Student: What is the target, and where does the binder sit on it?

Tutor: It is cystatin-B, a cysteine protease inhibitor, from the perch family, Percidae. The site combines a long loop near its N-terminus, part of its sheet and its C-terminal tail. All structures and outcomes here are computed rather than measured.

Student: The target sequence is: MATKLPKAPERPEFSMPGGQSKVMAATKEIQKICDQVKGQVEVKTKKKYVKFTAVNYTSQSTNPPKLRIKVHTGGEHYIHLMVSQTLRNGKEEIELLGQQENRTKDDILV

The starting minibinder is: QEYLKDFMRYYAQDIALAFNGAIDYLEMPEPDFKKQMNGVINILKLFPQLKDILKEVKKYSKPKNKKKIIELFKKYRDEFIEYIKSQ

Predicted complex (target, then binder):
């Protein structure tokens, strides 16, 4: 008979290649990354986004590293972006790998 | 029963993301299959609630089963995602 609720277990270390981090709130740096790829996204989706606000993201320990970012595009409309961070010619470059339209606020970053 | 509900509340998203990361890595050029399978198995071993999943993953842990294991990981990822959406 349990007389106390058990404490929530800590998140285990996921030490494997390609591991995704926990979901984190977007930062100014994540927003800058979204702004860098916004035009490419608009070309691919054939939409123009007045609002393009990063909400949250995960990082993935790949080579090059990847980010999966939830972006609010107004109202109840969200998209997910996948980008990589690559070093080219001594400079860090952001590459748009893909996007998923018609996401919800609560959809998982997969 | 109550601890299973707590397990899913605390870990379902993390487990879905772990399977998603494993899928993505295995689909890259020249993945280290053995290292990735060991990593996934080690995660699954932490959770008694995932015992049946662990058994099935171990059945396909050899490189010849790469396509099958990716399909299996996608199945499990989607099951955890669907659980989360139903909450």
């Amino acid at each position: 008979m349990a007389t106390k609720l058990p404490k929530a277990p800590e998140r285990p270390e996921f030490s494997m290649p390609g591991g995704q981090s926990k979901v984190m709130a977007a930062t100014k740096e994540i927003q800058k990354i979204c702004d860098q790829v916004k035009g490419q996204v608009e070309v691919k989706t054939k939409k123009k986004y007045v609002k393009f606000t990063a909400v949250n993201y995960t990082s993935q320990s790949t080579n090059p590293p990847k980010l999966r970012i939830k972006v609010h595009t107004g109202g109840e409309h969200y998209i997910h972006l996948m980008v990589s961070q690559t070093l080219r010619n001594g400079k860090e470059e952001i590459e748009l790998l893909g996007q998923q339209e018609n996401r919800t606020k609560d959809d998982i970053l997969v | 029963q109550e601890y299973l509900k707590d397990f899913m509340r605390y870990y379902a998203q993390d487990i879905a993301l772990a399977f998603n990361g494993a899928i993505d890595y295995l689909e890259m050029p020249e993945p280290d299959f053995k290292k990735q399978m060991n990593g996934v198995i080690n995660i699954l071993k932490l959770f008694p609630q995932l015992k049946d999943i662990l058994k099935e993953v171990k059945k396909y842990s050899k490189p010849k089963n790469k396509k099958k294991i990716i399909e299996l990981f996608k199945k499990y990822r989607d099951e955890f995602i669907e659980y989360i959406k139903s909450q």

With that as the first baseline, is the binder mutation Leu17Met beneficial, detrimental or neutral?

Tutor: Detrimental, by prediction. Leu17, in the binder's first helix, rests against the target's Gln20. Methionine is also nonpolar but longer and more flexible, so it may fit less snugly. The mutant cannot be placed reliably on the target, so its contacts are unknown.

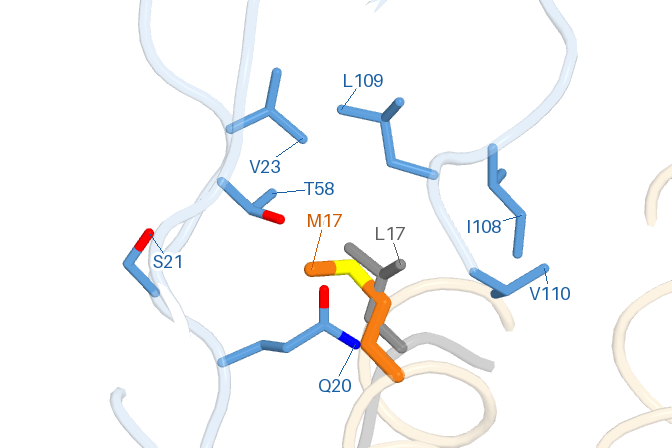
Leu17Met near target Gln20 and Ile108, with the old side chain gray, the new one orange and target residues blue. Only one of the repeated predictions is pictured each time, with dashes for its possible hydrogen bonds; only those that persist from model to model count as bonds in the text.

Student: Would Asp14Tyr be an affinity-maturing change?

Tutor: No, it sharply erodes predicted affinity. Asp14, in the first helix, forms a salt bridge with the target's Arg11. Tyrosine removes the charge and adds a bulky ring. Either could matter, and the mutant's position is too uncertain to tell.

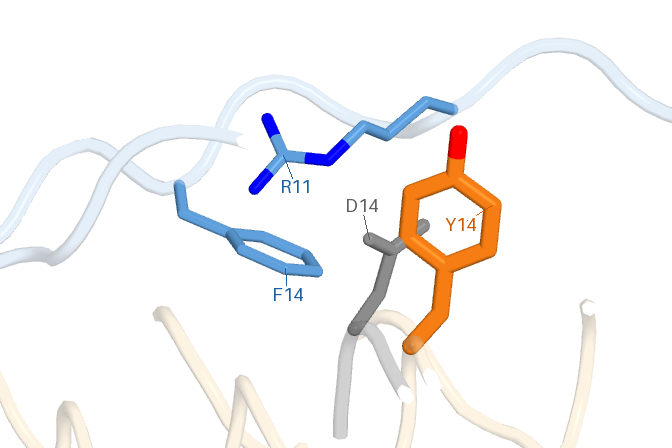
Asp14Tyr laid onto the earlier design's pose, with target Arg11 and Phe14.

Student: Does Gly39Tyr/Arg77His reduce binding?

Tutor: Yes, it greatly reduces predicted binding. Gly39, in the second helix, just grazes the target's Met16, while Arg77, in the fourth, grazes its Val110. A ring replacing glycine might crowd the target's loop, but there is no dependable pose, and neither mutation appears alone.

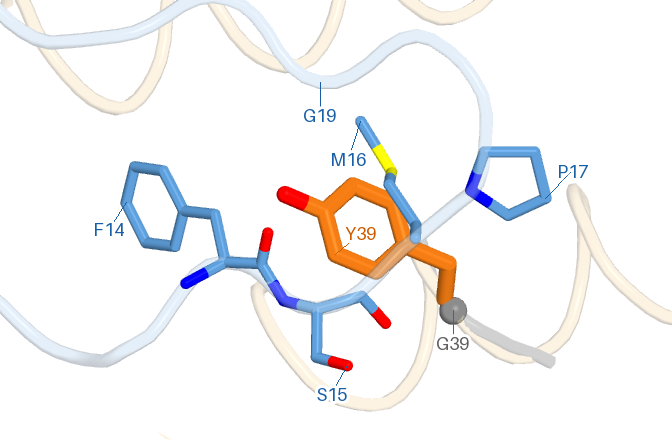
Gly39Tyr laid onto the earlier design's pose, near target Met16 and Pro17.

Student: How would you label Tyr11Gln/Leu46Phe?

Tutor: Strongly detrimental in the model. Tyr11, in the first helix, lies against the target's Pro9, and Leu46, in the second, brushes its Pro12. Aromatic rings suit proline, so glutamine may give up useful packing, or Phe46 may be too large. The mutant's placement stays unresolved.

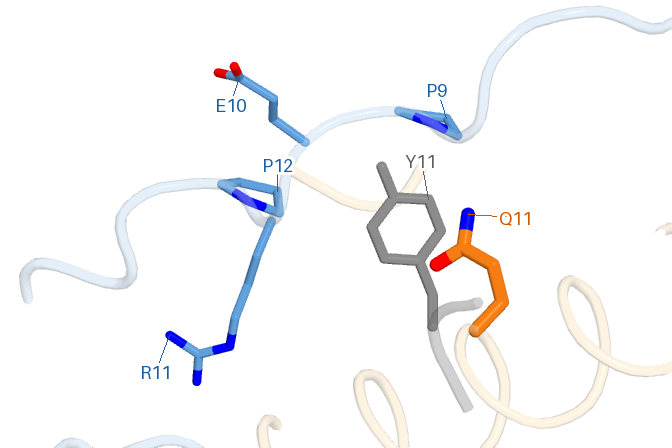
Tyr11Gln laid onto the earlier design's pose, near target Pro9 and Pro12.

Student: Does Tyr10Phe/Asn20Lys mature affinity?

Tutor: No, predicted affinity falls. Both sit in the first helix. Tyr10 has no consistent partner, whereas Asn20 hydrogen-bonds to the target's Gln20 and touches its Val110. A long, positive lysine probably cannot reproduce that bond, though without a trustworthy pose or separate mutants this is only an inference.

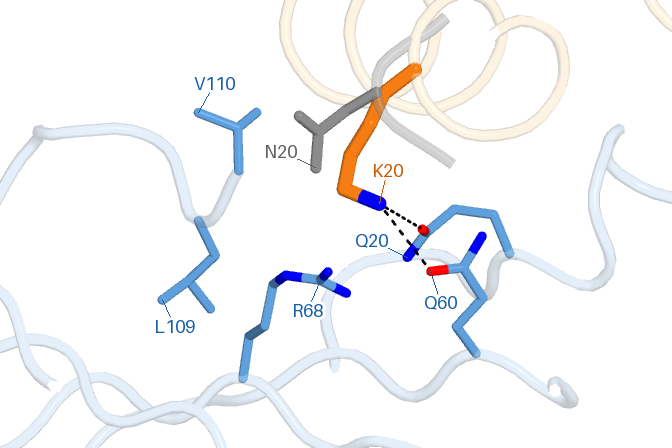
Asn20Lys with target Gln20, Arg68 and Val110.

Student: Is binding reduced by Tyr11Gln/Asp24Tyr?

Tutor: Yes, it is predicted to weaken. Besides losing the Tyr11 ring, the first helix loses Asp24, which hydrogen-bonds to the target's Gln60 and forms salt bridges with its Lys66 and Arg68. Neutral tyrosine cannot supply that charge. No reliable pose emerges, and the cost cannot be divided between the mutations.

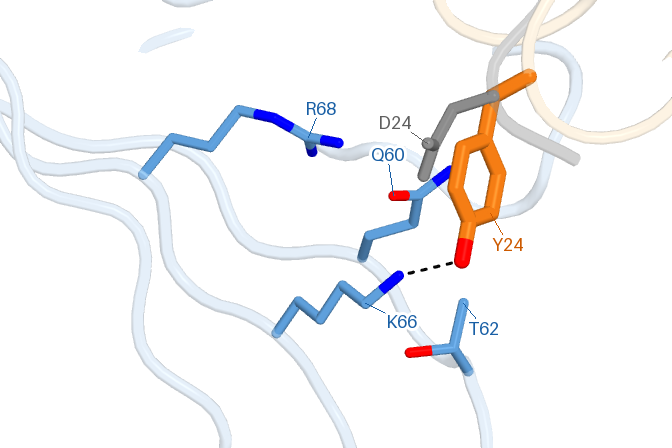
Asp24Tyr with target Gln60, Lys66 and Arg68.

Student: Which label fits Gln36Phe?

Tutor: Beneficial, by prediction, so this becomes the baseline. Gln36, in the second helix, touches the target's Pro17 and hydrogen-bonds to its backbone. Phenylalanine gives up the bond but keeps the contact, and its flat, nonpolar face probably suits proline better.

The first helix also changes partners. Asp14 leaves the target's Arg11, which now forms a salt bridge with binder Asp6 and touches Tyr10. Tyr11 trades the target's Pro9 for a hydrogen bond to its Pro12 backbone.

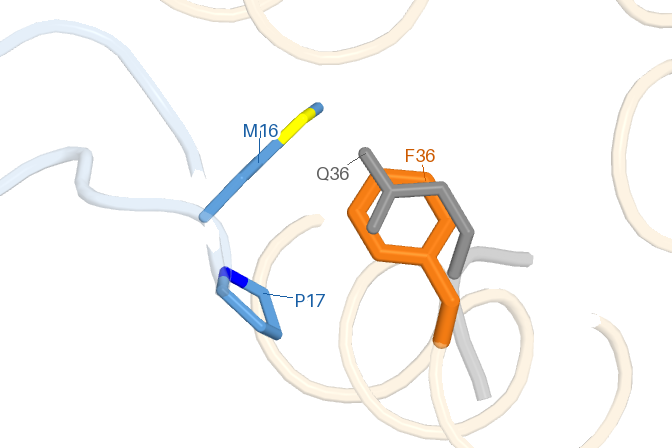
Gln36Phe with target Met16 and Pro17.

Student: Would Leu17Ile count as affinity maturation?

Tutor: No, it erodes modelled affinity. In this baseline, Leu17 touches the target's Gln20 and Ile108. Isoleucine keeps Gln20 but swaps Ile108 for Thr58. Binder Asp24 also loses its hydrogen bond to Gln60, while gaining a salt bridge to Arg68. Since methionine fares worse too, leucine's particular shape seems to matter.

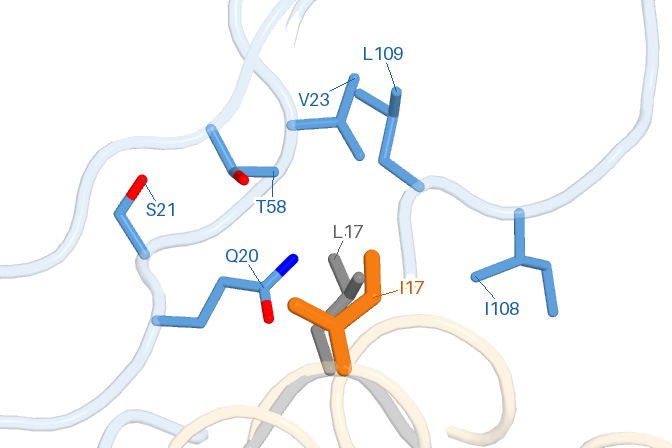
Leu17Ile with target Gln20, Thr58 and Ile108.

Student: Does Tyr10Lys reduce binding?

Tutor: Yes, expected binding drops. Lysine touches the target's Arg11 as tyrosine does, but puts one positive charge beside another. The salt bridge from binder Asp6 to Arg11 disappears, although Tyr11 now reaches that arginine and Asp24 pairs with Arg68. Repulsion is a plausible cause.

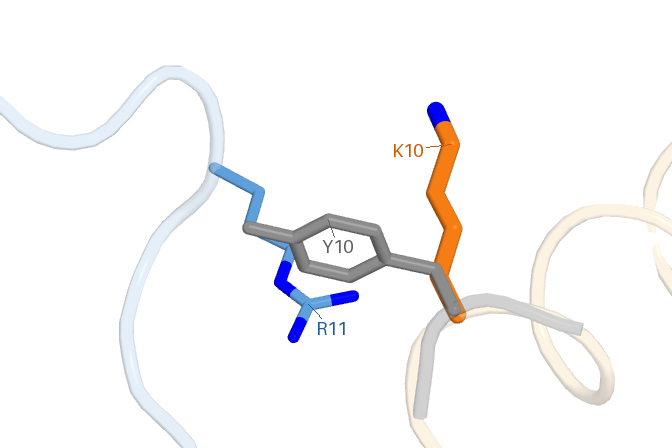
Tyr10Lys beside target Arg11.

Student: Is Gln13Glu/Ala18Leu beneficial, detrimental or neutral?

Tutor: Strongly beneficial in the prediction, and both first-helix mutations enter the baseline. Gln13 only skims the target's Val23 and Ile108, whereas Glu13 settles against Ile108. Leu18, though larger than alanine, makes lighter contact with the target's Phe14 and Met16.

Elsewhere, binder Asp14 reaches Phe14, Leu17 reaches Lys22, and the Gly21 backbone hydrogen-bonds to Gln20. The links from binder Asp6 and Tyr10 to Arg11 are lost, as is Tyr11's bond to Pro12. The helix may be seating differently, but the contacts do not clearly explain so large a gain, and neither mutation can take the credit alone.

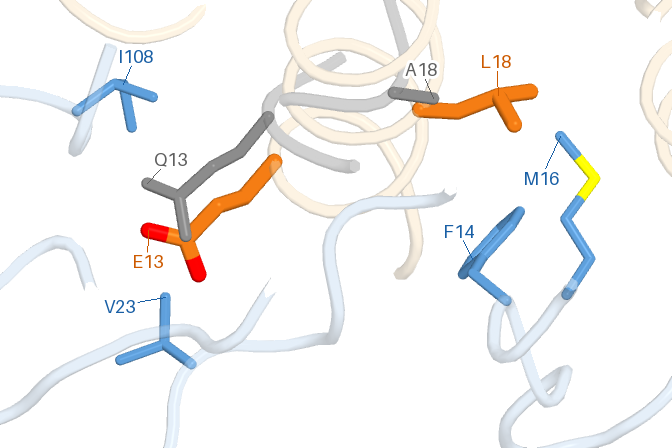
Gln13Glu/Ala18Leu with target Phe14, Met16, Val23 and Ile108.

Student: Does Leu18Lys mature affinity?

Tutor: No, computed affinity falls steeply. Lysine actually touches more than leucine does, meeting the target's Phe14, Gly19 and Gln20 and hydrogen-bonding to the Gln20 backbone. Binder Phe36, Ile43 and Leu50 also gain contacts, but the newly acquired ones from Asp14, Leu17 and Gly21 vanish. Burying a charge beside the target's nonpolar Phe14 and Met16 probably costs more than the extra contacts repay.

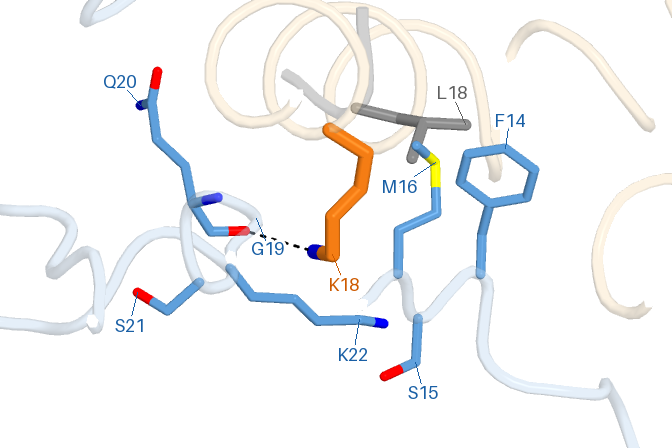
Leu18Lys with target Phe14, Met16, Gly19 and Gln20.

Student: Does Leu17Gln/Leu18Phe weaken binding?

Tutor: Yes, predicted binding is much weaker. Leu17 lies against the target's Gln20, Lys22 and Ile108, and glutamine puts a polar amide in that spot. Phenylalanine adds bulk where Leu18 brushes Phe14 and Met16. The mutant has no credible pose, and this pair by itself cannot show which mutation is responsible.

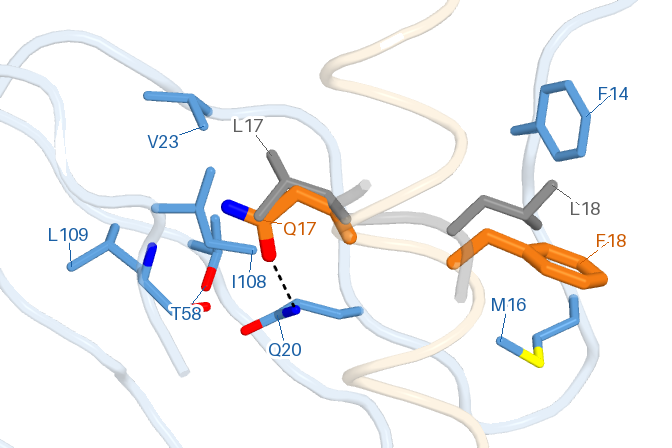
Leu17Gln/Leu18Phe with target Phe14, Met16, Gln20 and Ile108.

Student: What label does Leu18Phe get on its own?

Tutor: Beneficial, according to the model, making it the new baseline. The ring turns leucine's glancing contact into close packing with the target's Phe14 and Met16, as might be expected on a nonpolar patch. Binder Tyr10 regains Arg11, and Tyr11 regains its bond to Pro12 and touches Phe14, which Asp14 leaves. This also points to Leu17Gln as the liability in the preceding pair.

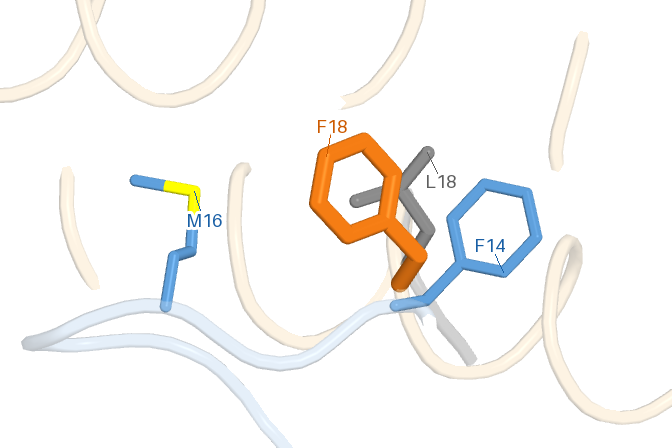
Leu18Phe with target Phe14 and Met16.

Student: Would Ile15Gln/Ile43Leu be affinity-maturing?

Tutor: No, it severely erodes predicted affinity. Ile15, in the first helix, and Ile43, in the second, both press against the target's Phe14, and Ile43 also meets its Met16. One mutation adds polarity to this nonpolar cluster and the other reshapes it. With the pose uncertain, either or both could be responsible.

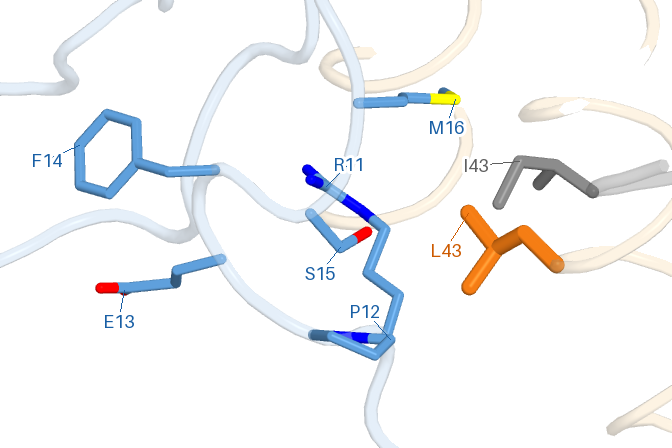
Ile43Leu with target Phe14 and Met16.

Student: Does Gly21Gln/Phe47Ile reduce binding?

Tutor: Yes, by a wide margin in the prediction. The backbone of Gly21, in the first helix, hydrogen-bonds to the target's Gln20 and Gln60, an approach that a side chain could obstruct. Phe47, in a binder loop, covers the target's Pro12 and Phe14, and isoleucine offers less surface. The mutant cannot be positioned with confidence, so both explanations are tentative.

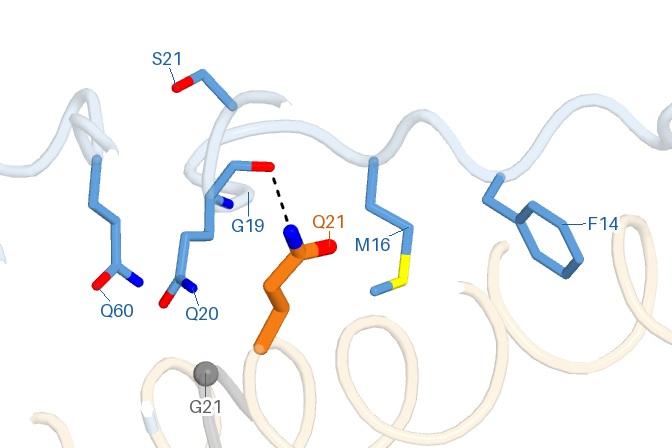
Gly21Gln with target Gly19, Gln20 and Gln60.

Student: And which label suits Phe47Tyr?

Tutor: Detrimental, as modelled. Tyrosine adds only a hydroxyl, yet the contacts with the target's Pro12 and Phe14 go, and nothing stable replaces them. Binder Tyr11 also loses its bond to the Pro12 backbone. The site may have no room or partner for a polar tip.

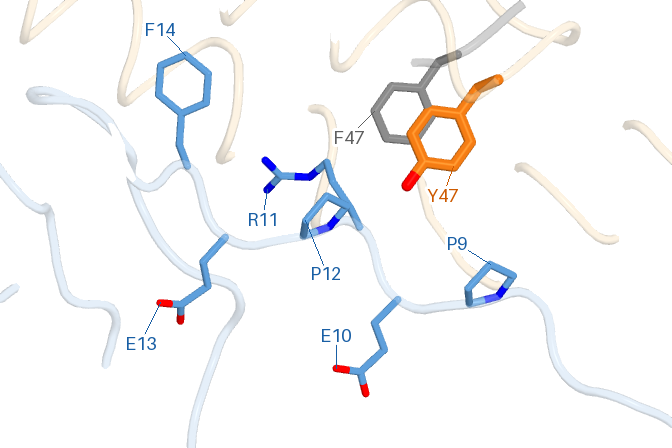
Phe47Tyr with target Pro12 and Phe14.

Student: Which design comes out best overall?

Tutor: The one carrying Gln13Glu/Ala18Phe/Gln36Phe relative to the start. It is predicted to bind far better, with a confidently modelled interface.

Its sequence is: QEYLKDFMRYYAEDIALFFNGAIDYLEMPEPDFKKFMNGVINILKLFPQLKDILKEVKKYSKPKNKKKIIELFKKYRDEFIEYIKSQ

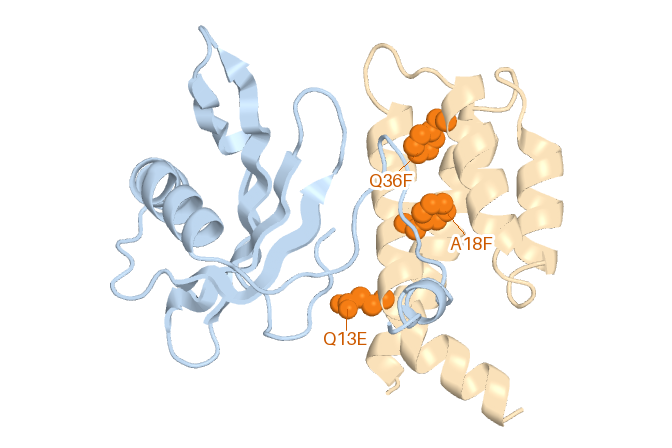
The final complex, with the target pale blue, the binder pale orange and side chains that differ from the start as orange spheres.

Student: So what does this target want from a binder?

Tutor: The predictions favor a nonpolar cradle for the target's Phe14 and Met16, built from binder Tyr11, Ile15, Phe18, Val40, Ile43, Phe47 and Leu50. Phenylalanine is the preferred residue among those tried at 18 and 47, and also at 36, where it ends up against the target's Met16 and Gly18.

They favor leucine at binder position 17, bridging the target's loop, sheet and tail, with Glu13, Ile81 and Ile84 also against its Ile108. The polar contacts come from binder Asn20 to Gln20, the Gly21 backbone to Gln20 and Gln60, and acidic Asp24 to Lys66 and Arg68. These look worth keeping, though each is changed only within a double mutant.

The predictions disfavor lysine at 10 or 18, tyrosine at 14 or 47, and methionine, isoleucine or glutamine at 17. Bulk in place of Gly21 or Gly39 also looks risky, with less certainty.